Fitting a nanobody to the helical face of a rubrerythrin domain

A helical surface that mixes oily side chains with polar and charged ones poses a problem of both shape and chemistry. A binder has to shield the oily groups from water without crowding them, while leaving the polar groups with water or a suitable partner. The target here, a rubrerythrin diiron-binding domain-containing protein, presented such a surface to a nanobody. None of these binders was made or tested, and all structures and outcomes were computed.

Target sequence: MFTNNLYNLMLQAVEEHKSLWRIKDDYMQDASQSPESLAFWEKAIEDKENHIRELKVLIREELNK

Starting nanobody: ELQLVESGGGLVQAGGSLTVSCAASGRTSSIAAMGWSRQAPGKERELVAVIFSYGFTVYADTVKGRFTISRDNAKNTLYLQMNSLKPEDTAMYYCAAIDPEDSYEWYWGQGTQVTVSG

Predicted structure:
Amino acid sequence: MFTNNLYNLMLQAVEEHKSLWRIKDDYMQDASQSPESLAFWEKAIEDKENHIRELKVLIREELNK
Amino acid sequence: ELQLVESGGGLVQAGGSLTVSCAASGRTSSIAAMGWSRQAPGKERELVAVIFSYGFTVYADTVKGRFTISRDNAKNTLYLQMNSLKPEDTAMYYCAAIDPEDSYEWYWGQGTQVTVSG
């Protein structure tokens, strides 16, 4: 019916988005007194935003097959 | 367990509009994404629109700009607004969902028929 690849891409998009929300809402605040941890979380935010954009493209490509 | 029931299908003239609905009941709180698929006679089922629990949407190119997927979380109801309908949109339309905490498989409804004439 639908491929495992499409399912996995959609699930990964959900997981990345949930992780992004936790980082922005909670982890950044908890790390407020640790400049090195804050820097890591800022990088992680950027990386996950990029992953989500890439996943959207891949999901759209799967929908068009 | 999660159950999906579609409604709102019918006969519509080309160029017309129609909204189909999908009522979700049972275990709905861990649904990660929902979508609309369709199957025309003699063709494979294709997923044409998806909406994630956080509101993000993706459309197949064949329907982009004409179809709008939306979800009313308070009513646990998924919608597909179909505008500028064409005869090739004629198909059985199925509601779909994924719940990764429960299954690797898609959940499906029984479908609602949309027929575009003219």
């Amino acid at each position: 019916m639908f491929t495992n690849n499409l399912y996995n891409l959609m699930l990964q998009a959900v997981e990345e988005h949930k992780s992004l929300w936790r980082i922005k809402d909670d982890y950044m605040q908890d790390a407020s007194q640790s400049p090195e941890s804050l820097a890591f979380w800022e990088k992680a935010i950027e990386d996950k935003e990029n992953h989500i954009r890439e996943l959207k493209v891949l999901i759209r490509e799967e929908l068009n097959k | 367990e999660l159950q999906l029931v579609e409604s709102g299908g019918g006969l519509v003239q080309a160029g017309g509009s129609l909204t189909v609905s999908c009522a979700a009941s049972g275990r709905t709180s861990s649904i990660a994404a929902m979508g609309w698929s369709r199957q025309a006679p003699g063709k494979e089922r294709e997923l044409v629109a998806v909406i994630f629990s956080y509101g993000f949407t993706v459309y197949a190119d064949t329907v982009k700009g004409r179809f709008t997927i939306s979800r009313d979380n308070a009513k646990n109801t998924l919608y597909l607004q179909m505008n500028s309908l064409k005869p090739e949109d004629t198909a059985m339309y199925y509601c779909a969902a994924i719940d990764p905490e429960d299954s690797y498989e898609w959940y499906w409804g029984q479908g609602t028929q949309v027929t575009v004439s003219g």

Numbering runs sequentially along each chain and follows no antibody scheme. Each trial changed one binder residue in the best design so far, and only changes predicted to improve binding were carried forward.

The first trial changed Ile98 to Val in CDR3, the binder's third binding loop, where isoleucine rested against target Tyr7 and Met10. The model suggested that this left affinity lower than in the starting design. No reliable bound arrangement emerged, so it is only an inference that valine, one carbon smaller, fell short of those partners.

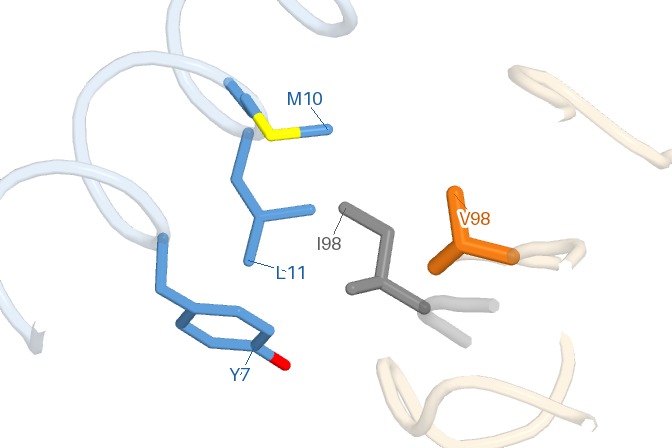
Ile98 to Val, with the old side chain in gray, the new one in orange, and target Tyr7, Met10 and Leu11 in blue. Throughout, dashed lines are the polar contacts of just the one model drawn; some don't hold up in repeat predictions, and the text doesn't count them.

Next came Ala32 to Met in CDR1, where alanine touched target Val14. Under this change, predicted affinity hardly moved. Methionine kept Val14 and reached target Lys18, but contact with a flexible, charged side chain may have been worth little.

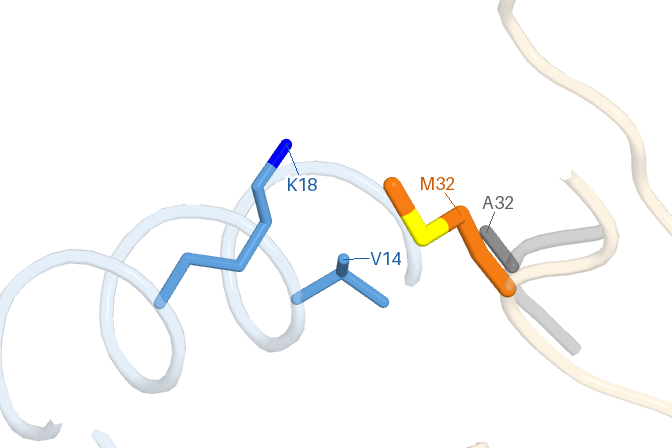
Ala32 to Met, beside target Val14 and Lys18.

Val50 to Phe enlarged a CDR2 residue that sat against target Met10. All told, the variant was predicted to bind far more weakly. It could not be placed on the target with confidence, and a plausible reading is that the ring needed more room than the interface offered.

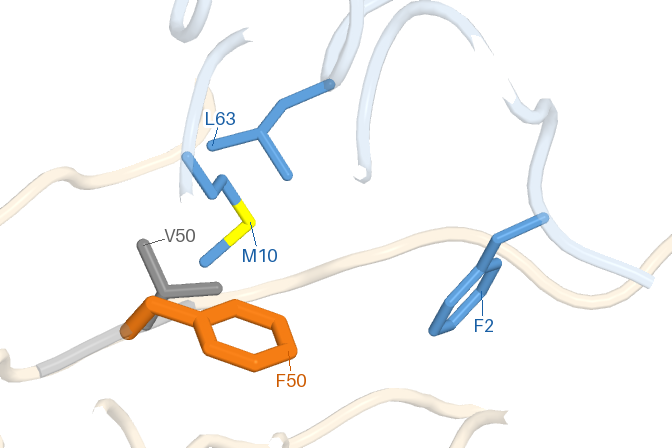
Val50 to Phe, with target Phe2, Met10 and Leu63.

Tyr104 to Ile removed a CDR3 ring that leaned on target Tyr7. By prediction, this likely made the binder neither tighter nor looser than the best design so far. Isoleucine only grazed Tyr7, which suggested that the ring's contact contributed little in this design.

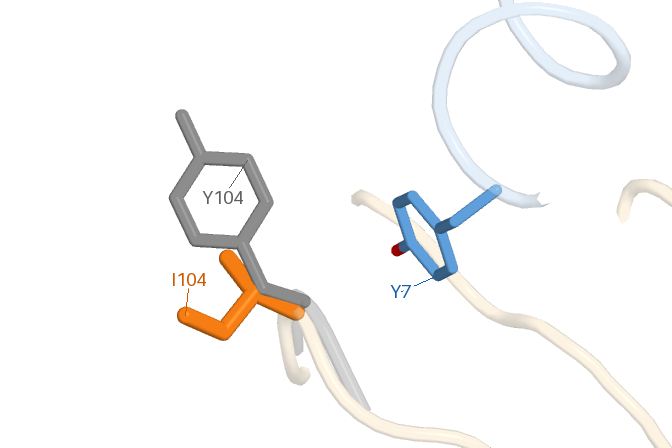
Tyr104 to Ile, near target Tyr7.

Phe52 to Leu altered a CDR2 residue in contact with target Met10, Ala13, Val14 and Ile59. With leucine, the modelled binder may well have bound more avidly, and the change was kept. Leucine touched only Met10 and Val14, while binder Val50 replaced binder Ala60 against target Leu63. The smaller side chain perhaps let its neighbours settle more comfortably, a reminder that fit can matter more than reach.

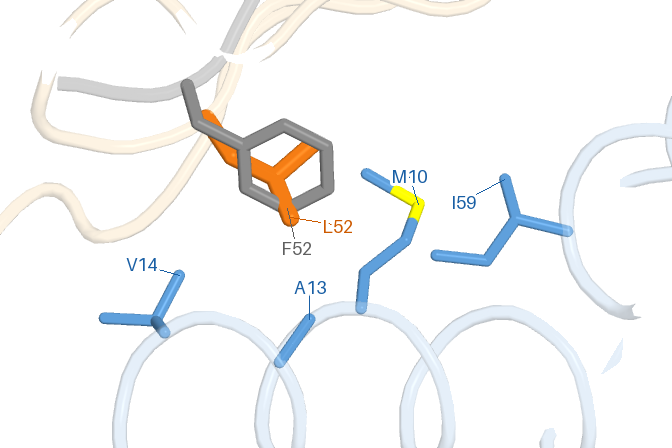
Phe52 to Leu, among target Met10, Ala13, Val14 and Ile59.

In the Leu52 design, Val50 to Tyr replaced a valine that now met both Met10 and Leu63 of the target. The model suggested that this left affinity far lower than before, and it gave no trustworthy complex. Phenylalanine had fared similarly without a hydroxyl group, so the bulk of the ring was the likely common cause.

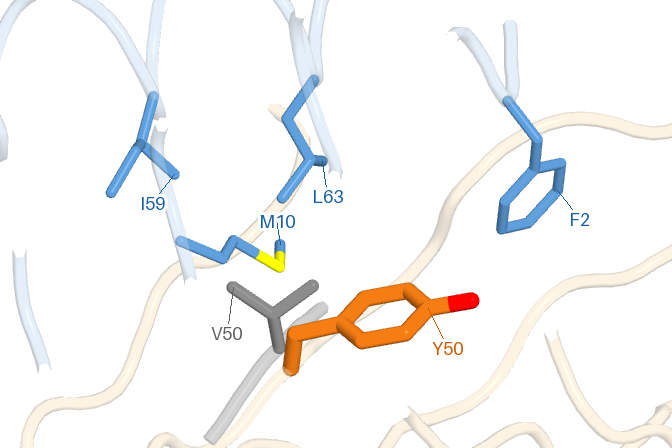
Val50 to Tyr, with target Phe2, Met10, Ile59 and Leu63.

Ser103 to Pro changed a CDR3 residue that made a backbone hydrogen bond to target Tyr7. Under this change, computed affinity moved upward, and Pro103 joined Leu52 in the best design so far. Proline lost that bond and only brushed Tyr7, and binder Val50 drew away from target Leu63, but binder Tyr104 gained contact with target Asn8. Because proline restricts the backbone, it may have held the loop in a shape suited to binding.

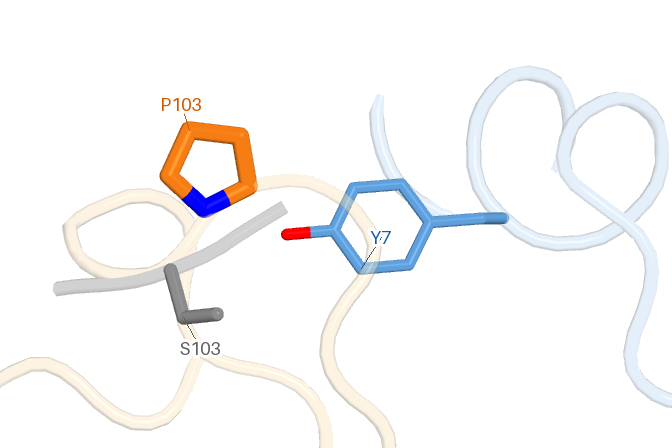
Ser103 to Pro, beside target Tyr7.

Asp102 to Trp changed the neighbouring residue, which in this design had a backbone hydrogen bond to target Tyr7. All told, the variant was expected to bind about as before. Tryptophan scarcely reached Tyr7, so its large ring probably stayed in solvent, where it could add little.

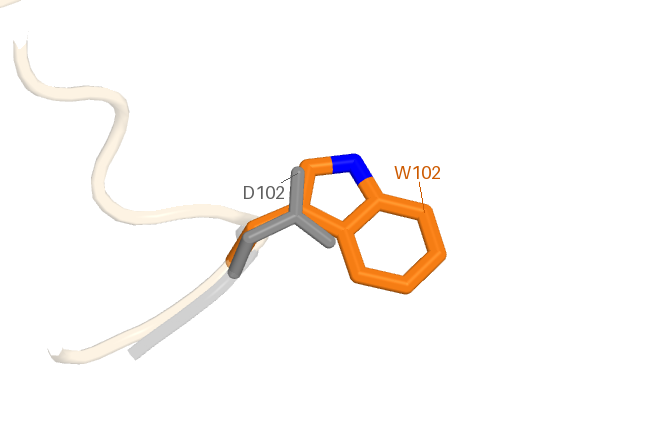
Asp102 to Trp, with no target residue close enough to be drawn.

Ile98 to Leu moved the branch point of a side chain then touching target Tyr7, Met10 and Leu11. The modelled binder was likely neither tighter nor looser for it, and isoleucine stayed. Leucine held Tyr7 and Met10 but lost Leu11, while binder Thr57 and Val58 picked up target Lys56. An aliphatic side chain of the same size apparently served where the smaller valine had not.

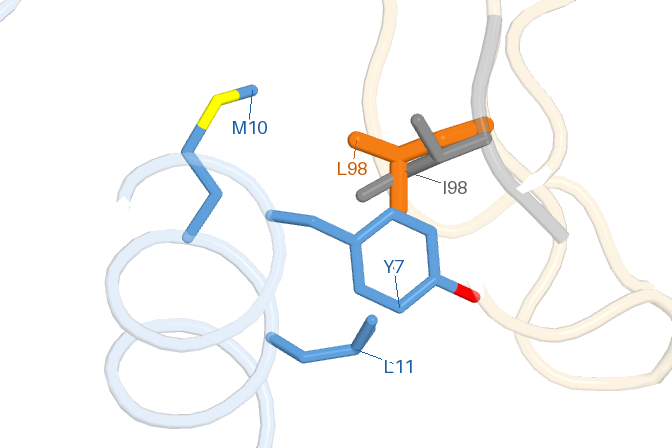
Ile98 to Leu, against target Tyr7, Met10 and Leu11.

Ala32 to Leu enlarged a residue that by now only skimmed target Leu11 and Val14. With leucine, the predictions indicated, the binder may well have bound just as before. The new side chain settled on both residues, but binder Pro100 lost target Leu11 and binder Trp106 lost target Tyr7. Gains and losses possibly cancelled.

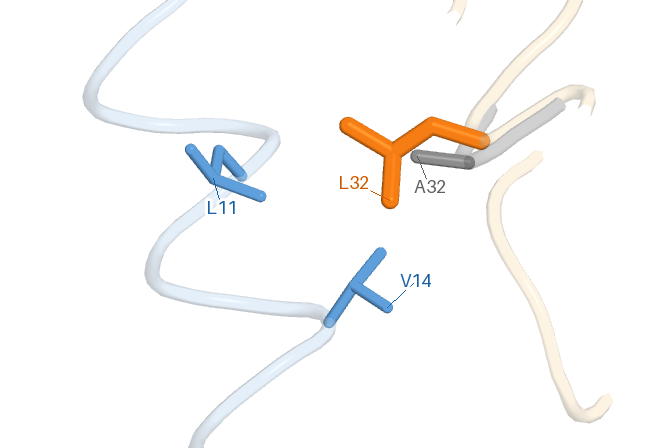
Ala32 to Leu, beside target Leu11 and Val14.

Ser53 to Arg put a positive charge in CDR2, where serine made glancing contact with target Val14 and His17. The model suggested that this left affinity about where it was. Arginine merely grazed Val14 and formed no salt bridge, as might be expected of a position at the margin of the interface.

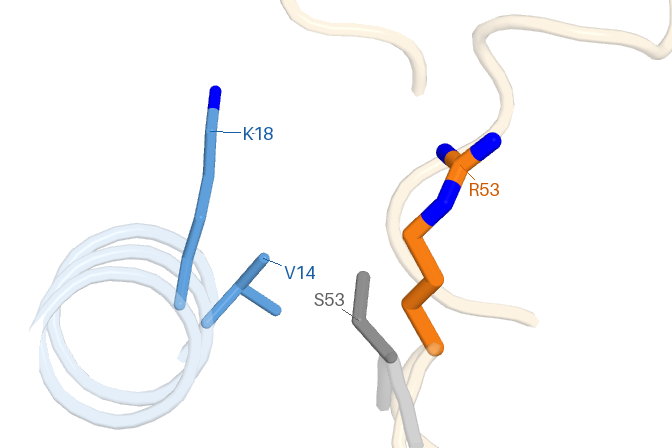
Ser53 to Arg, near target Val14 and Lys18.

Phe56 to Met replaced a CDR2 ring lying against target Ala13, His17, Ile52 and Lys56. Under this change, predicted affinity rose, and Met56 was carried forward with Leu52 and Pro103. Methionine kept all those partners but Ile52, and binder Ala33, Val50 and Tyr54 gained target Met10, Leu63 and Val14, respectively. A flexible, still hydrophobic chain probably let the surrounding surface close in better than the rigid ring had.

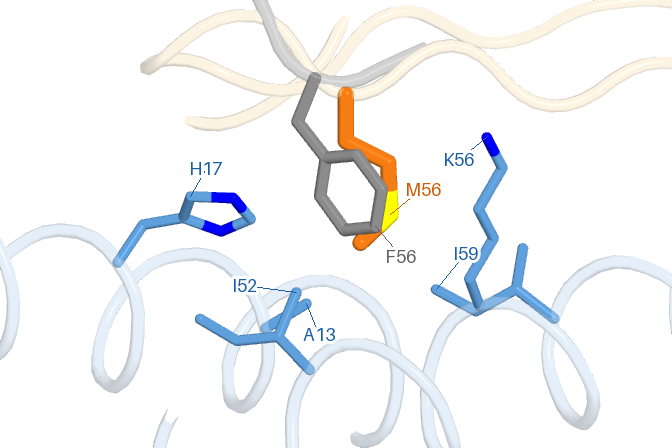
Phe56 to Met, among target Ala13, His17, Ile52, Lys56 and Ile59.

Ile98 to Trp placed the largest side chain where isoleucine touched target Tyr7 and Met10. All told, the variant was computed to bind more weakly. Tryptophan kept both partners, but binder Ala33 lost target Met10, binder Ser37 lost target Phe2, and binder Tyr104 lost its backbone hydrogen bond to Tyr7. The added bulk seemingly pushed nearby parts of the interface apart.

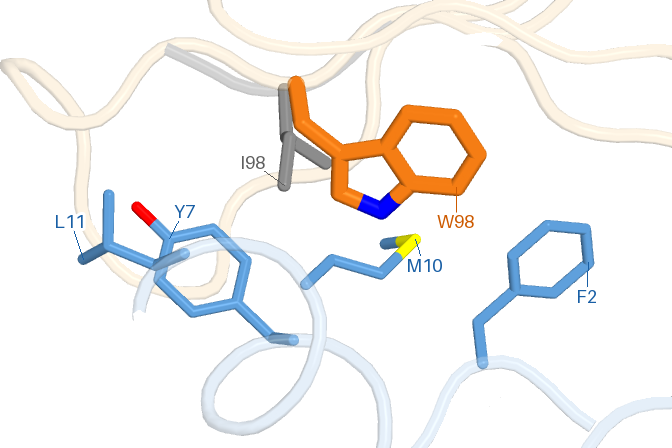
Ile98 to Trp, with target Phe2, Tyr7, Met10 and Leu11.

Ala32 to Ile returned to the alanine lying just within reach of target Leu11 and Val14. In the model, this likely made the binder no tighter and no looser. Isoleucine pressed on both, while binder Met56 lost target His17. As with methionine and leucine here, extra local contact brought no clear benefit, which pointed to a tolerant position.

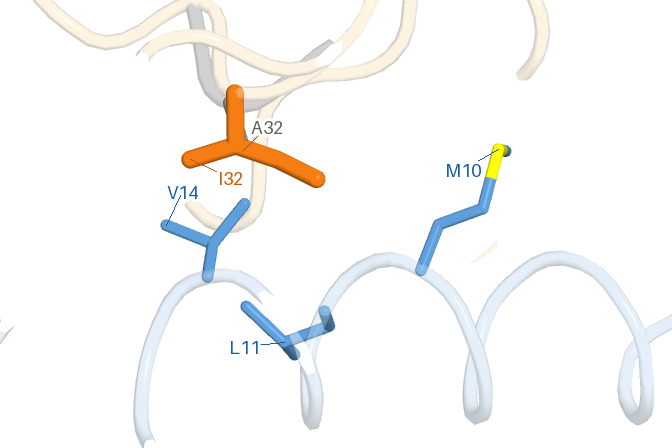
Ala32 to Ile, beside target Met10, Leu11 and Val14.

Tyr104 to Met replaced a tyrosine that now lay against target Asn4, Tyr7 and Asn8, with a backbone hydrogen bond to Tyr7 and another hydrogen bond to Asn8. With methionine, the modelled binder may well have bound less avidly. The contacts with Asn4 and Tyr7 survived, as did the backbone bond, but Asn8 was lost entirely. Isoleucine had been tolerated here before the tyrosine engaged Asn8, so the worth of this residue probably depended on the loop around it.

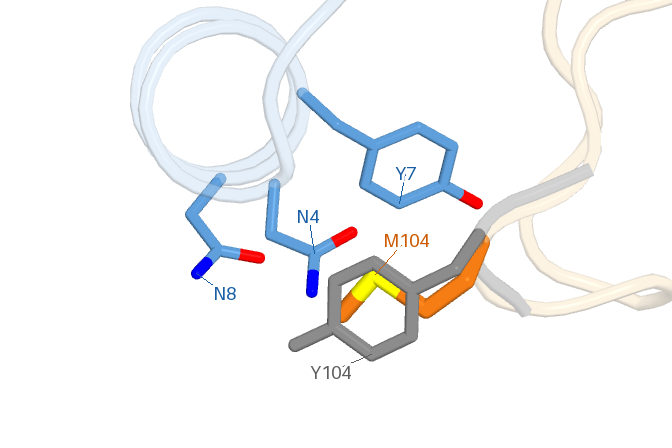
Tyr104 to Met, near target Asn4, Tyr7 and Asn8.

Ile98 to Phe exchanged the isoleucine on target Tyr7 and Met10 for a flat ring. The model suggested that this left affinity lower than before. Phenylalanine added target Leu11, yet binder Asp99 lost its backbone hydrogen bond to Tyr7, and binder Met56 and Trp106 lost target His17 and Leu6, respectively. Like tryptophan, it appeared to fit only at the expense of other contacts.

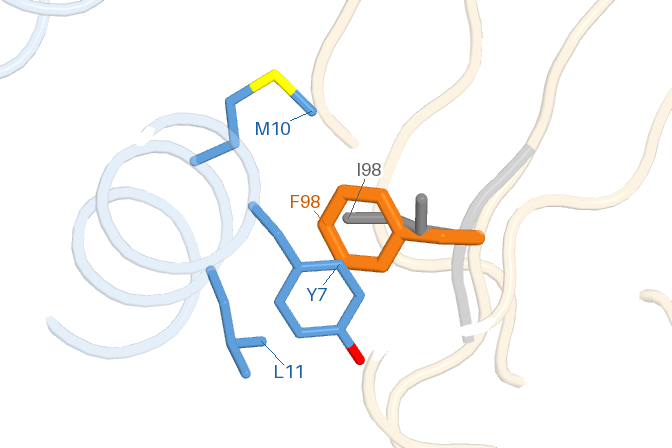
Ile98 to Phe, against target Tyr7, Met10 and Leu11.

Tyr59 to Leu changed a CDR2 residue in slight contact with target Arg60 and Leu63. Under this change, expected affinity stayed essentially level. Leucine touched the same pair just as lightly, so neither side chain seemed to contribute much.

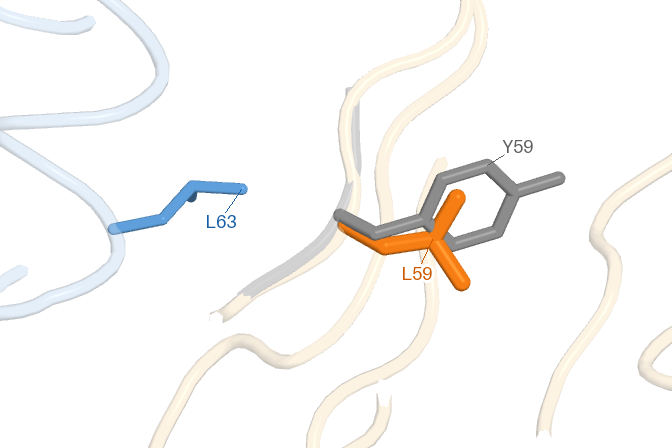
Tyr59 to Leu, near target Leu63.

Trp106 to His altered a CDR3 residue spanning target Phe2, Leu6, Tyr7 and Met10. All told, the variant was predicted to bind more weakly. Histidine retained Phe2 and Tyr7 but missed Leu6 and Met10, and new contacts from binder Ala96 and Ile98 to Phe2 did not compensate. The smaller, more polar ring presumably covered this oily patch less well.

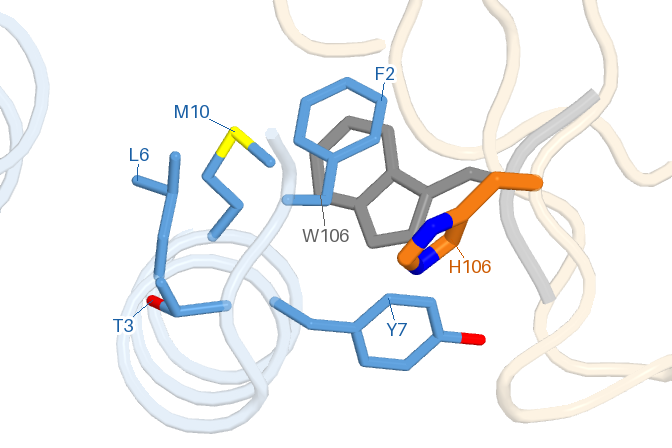
Trp106 to His, with target Phe2, Thr3, Leu6, Tyr7 and Met10.

The best design overall combined Phe52 to Leu, Ser103 to Pro and Phe56 to Met. It was predicted to bind far better than the start, with a confidently modelled interface.

Final nanobody: ELQLVESGGGLVQAGGSLTVSCAASGRTSSIAAMGWSRQAPGKERELVAVILSYGMTVYADTVKGRFTISRDNAKNTLYLQMNSLKPEDTAMYYCAAIDPEDPYEWYWGQGTQVTVSG

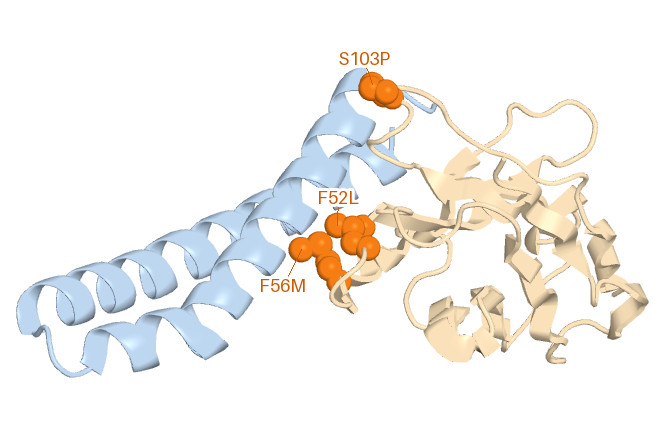
The whole final complex, with the target in pale blue, the binder in pale orange, and side chains that differ from the start as orange spheres.

The predictions favored a binder that covered the target's hydrophobic face, especially Phe2, Tyr7, Met10, Val14 and Leu63, with closely sized side chains. Around target Met10, that meant a small valine at binder position 50, leucine at 52, isoleucine or leucine at 98, and the broad ring of tryptophan at 106. They also favored flexible methionine at 56, proline at 103 and, alongside that proline, a tyrosine at 104 able to hydrogen bond with target Asn8. Binder Tyr54, Val58 and Asp61, and the framework residues around target Phe2, added to the modelled interface, although no trial varied them.

The changes to avoid, by the same predictions, were aromatic rings at binder positions 50 and 98, shortening 98 to valine, and giving up the contacts of Trp106 or of the hydrogen-bonded Tyr104. The replacements tried at 32, 53, 59 and 102 made little difference. In the model, this target favored side chains that let their neighbours fit over those that simply added bulk.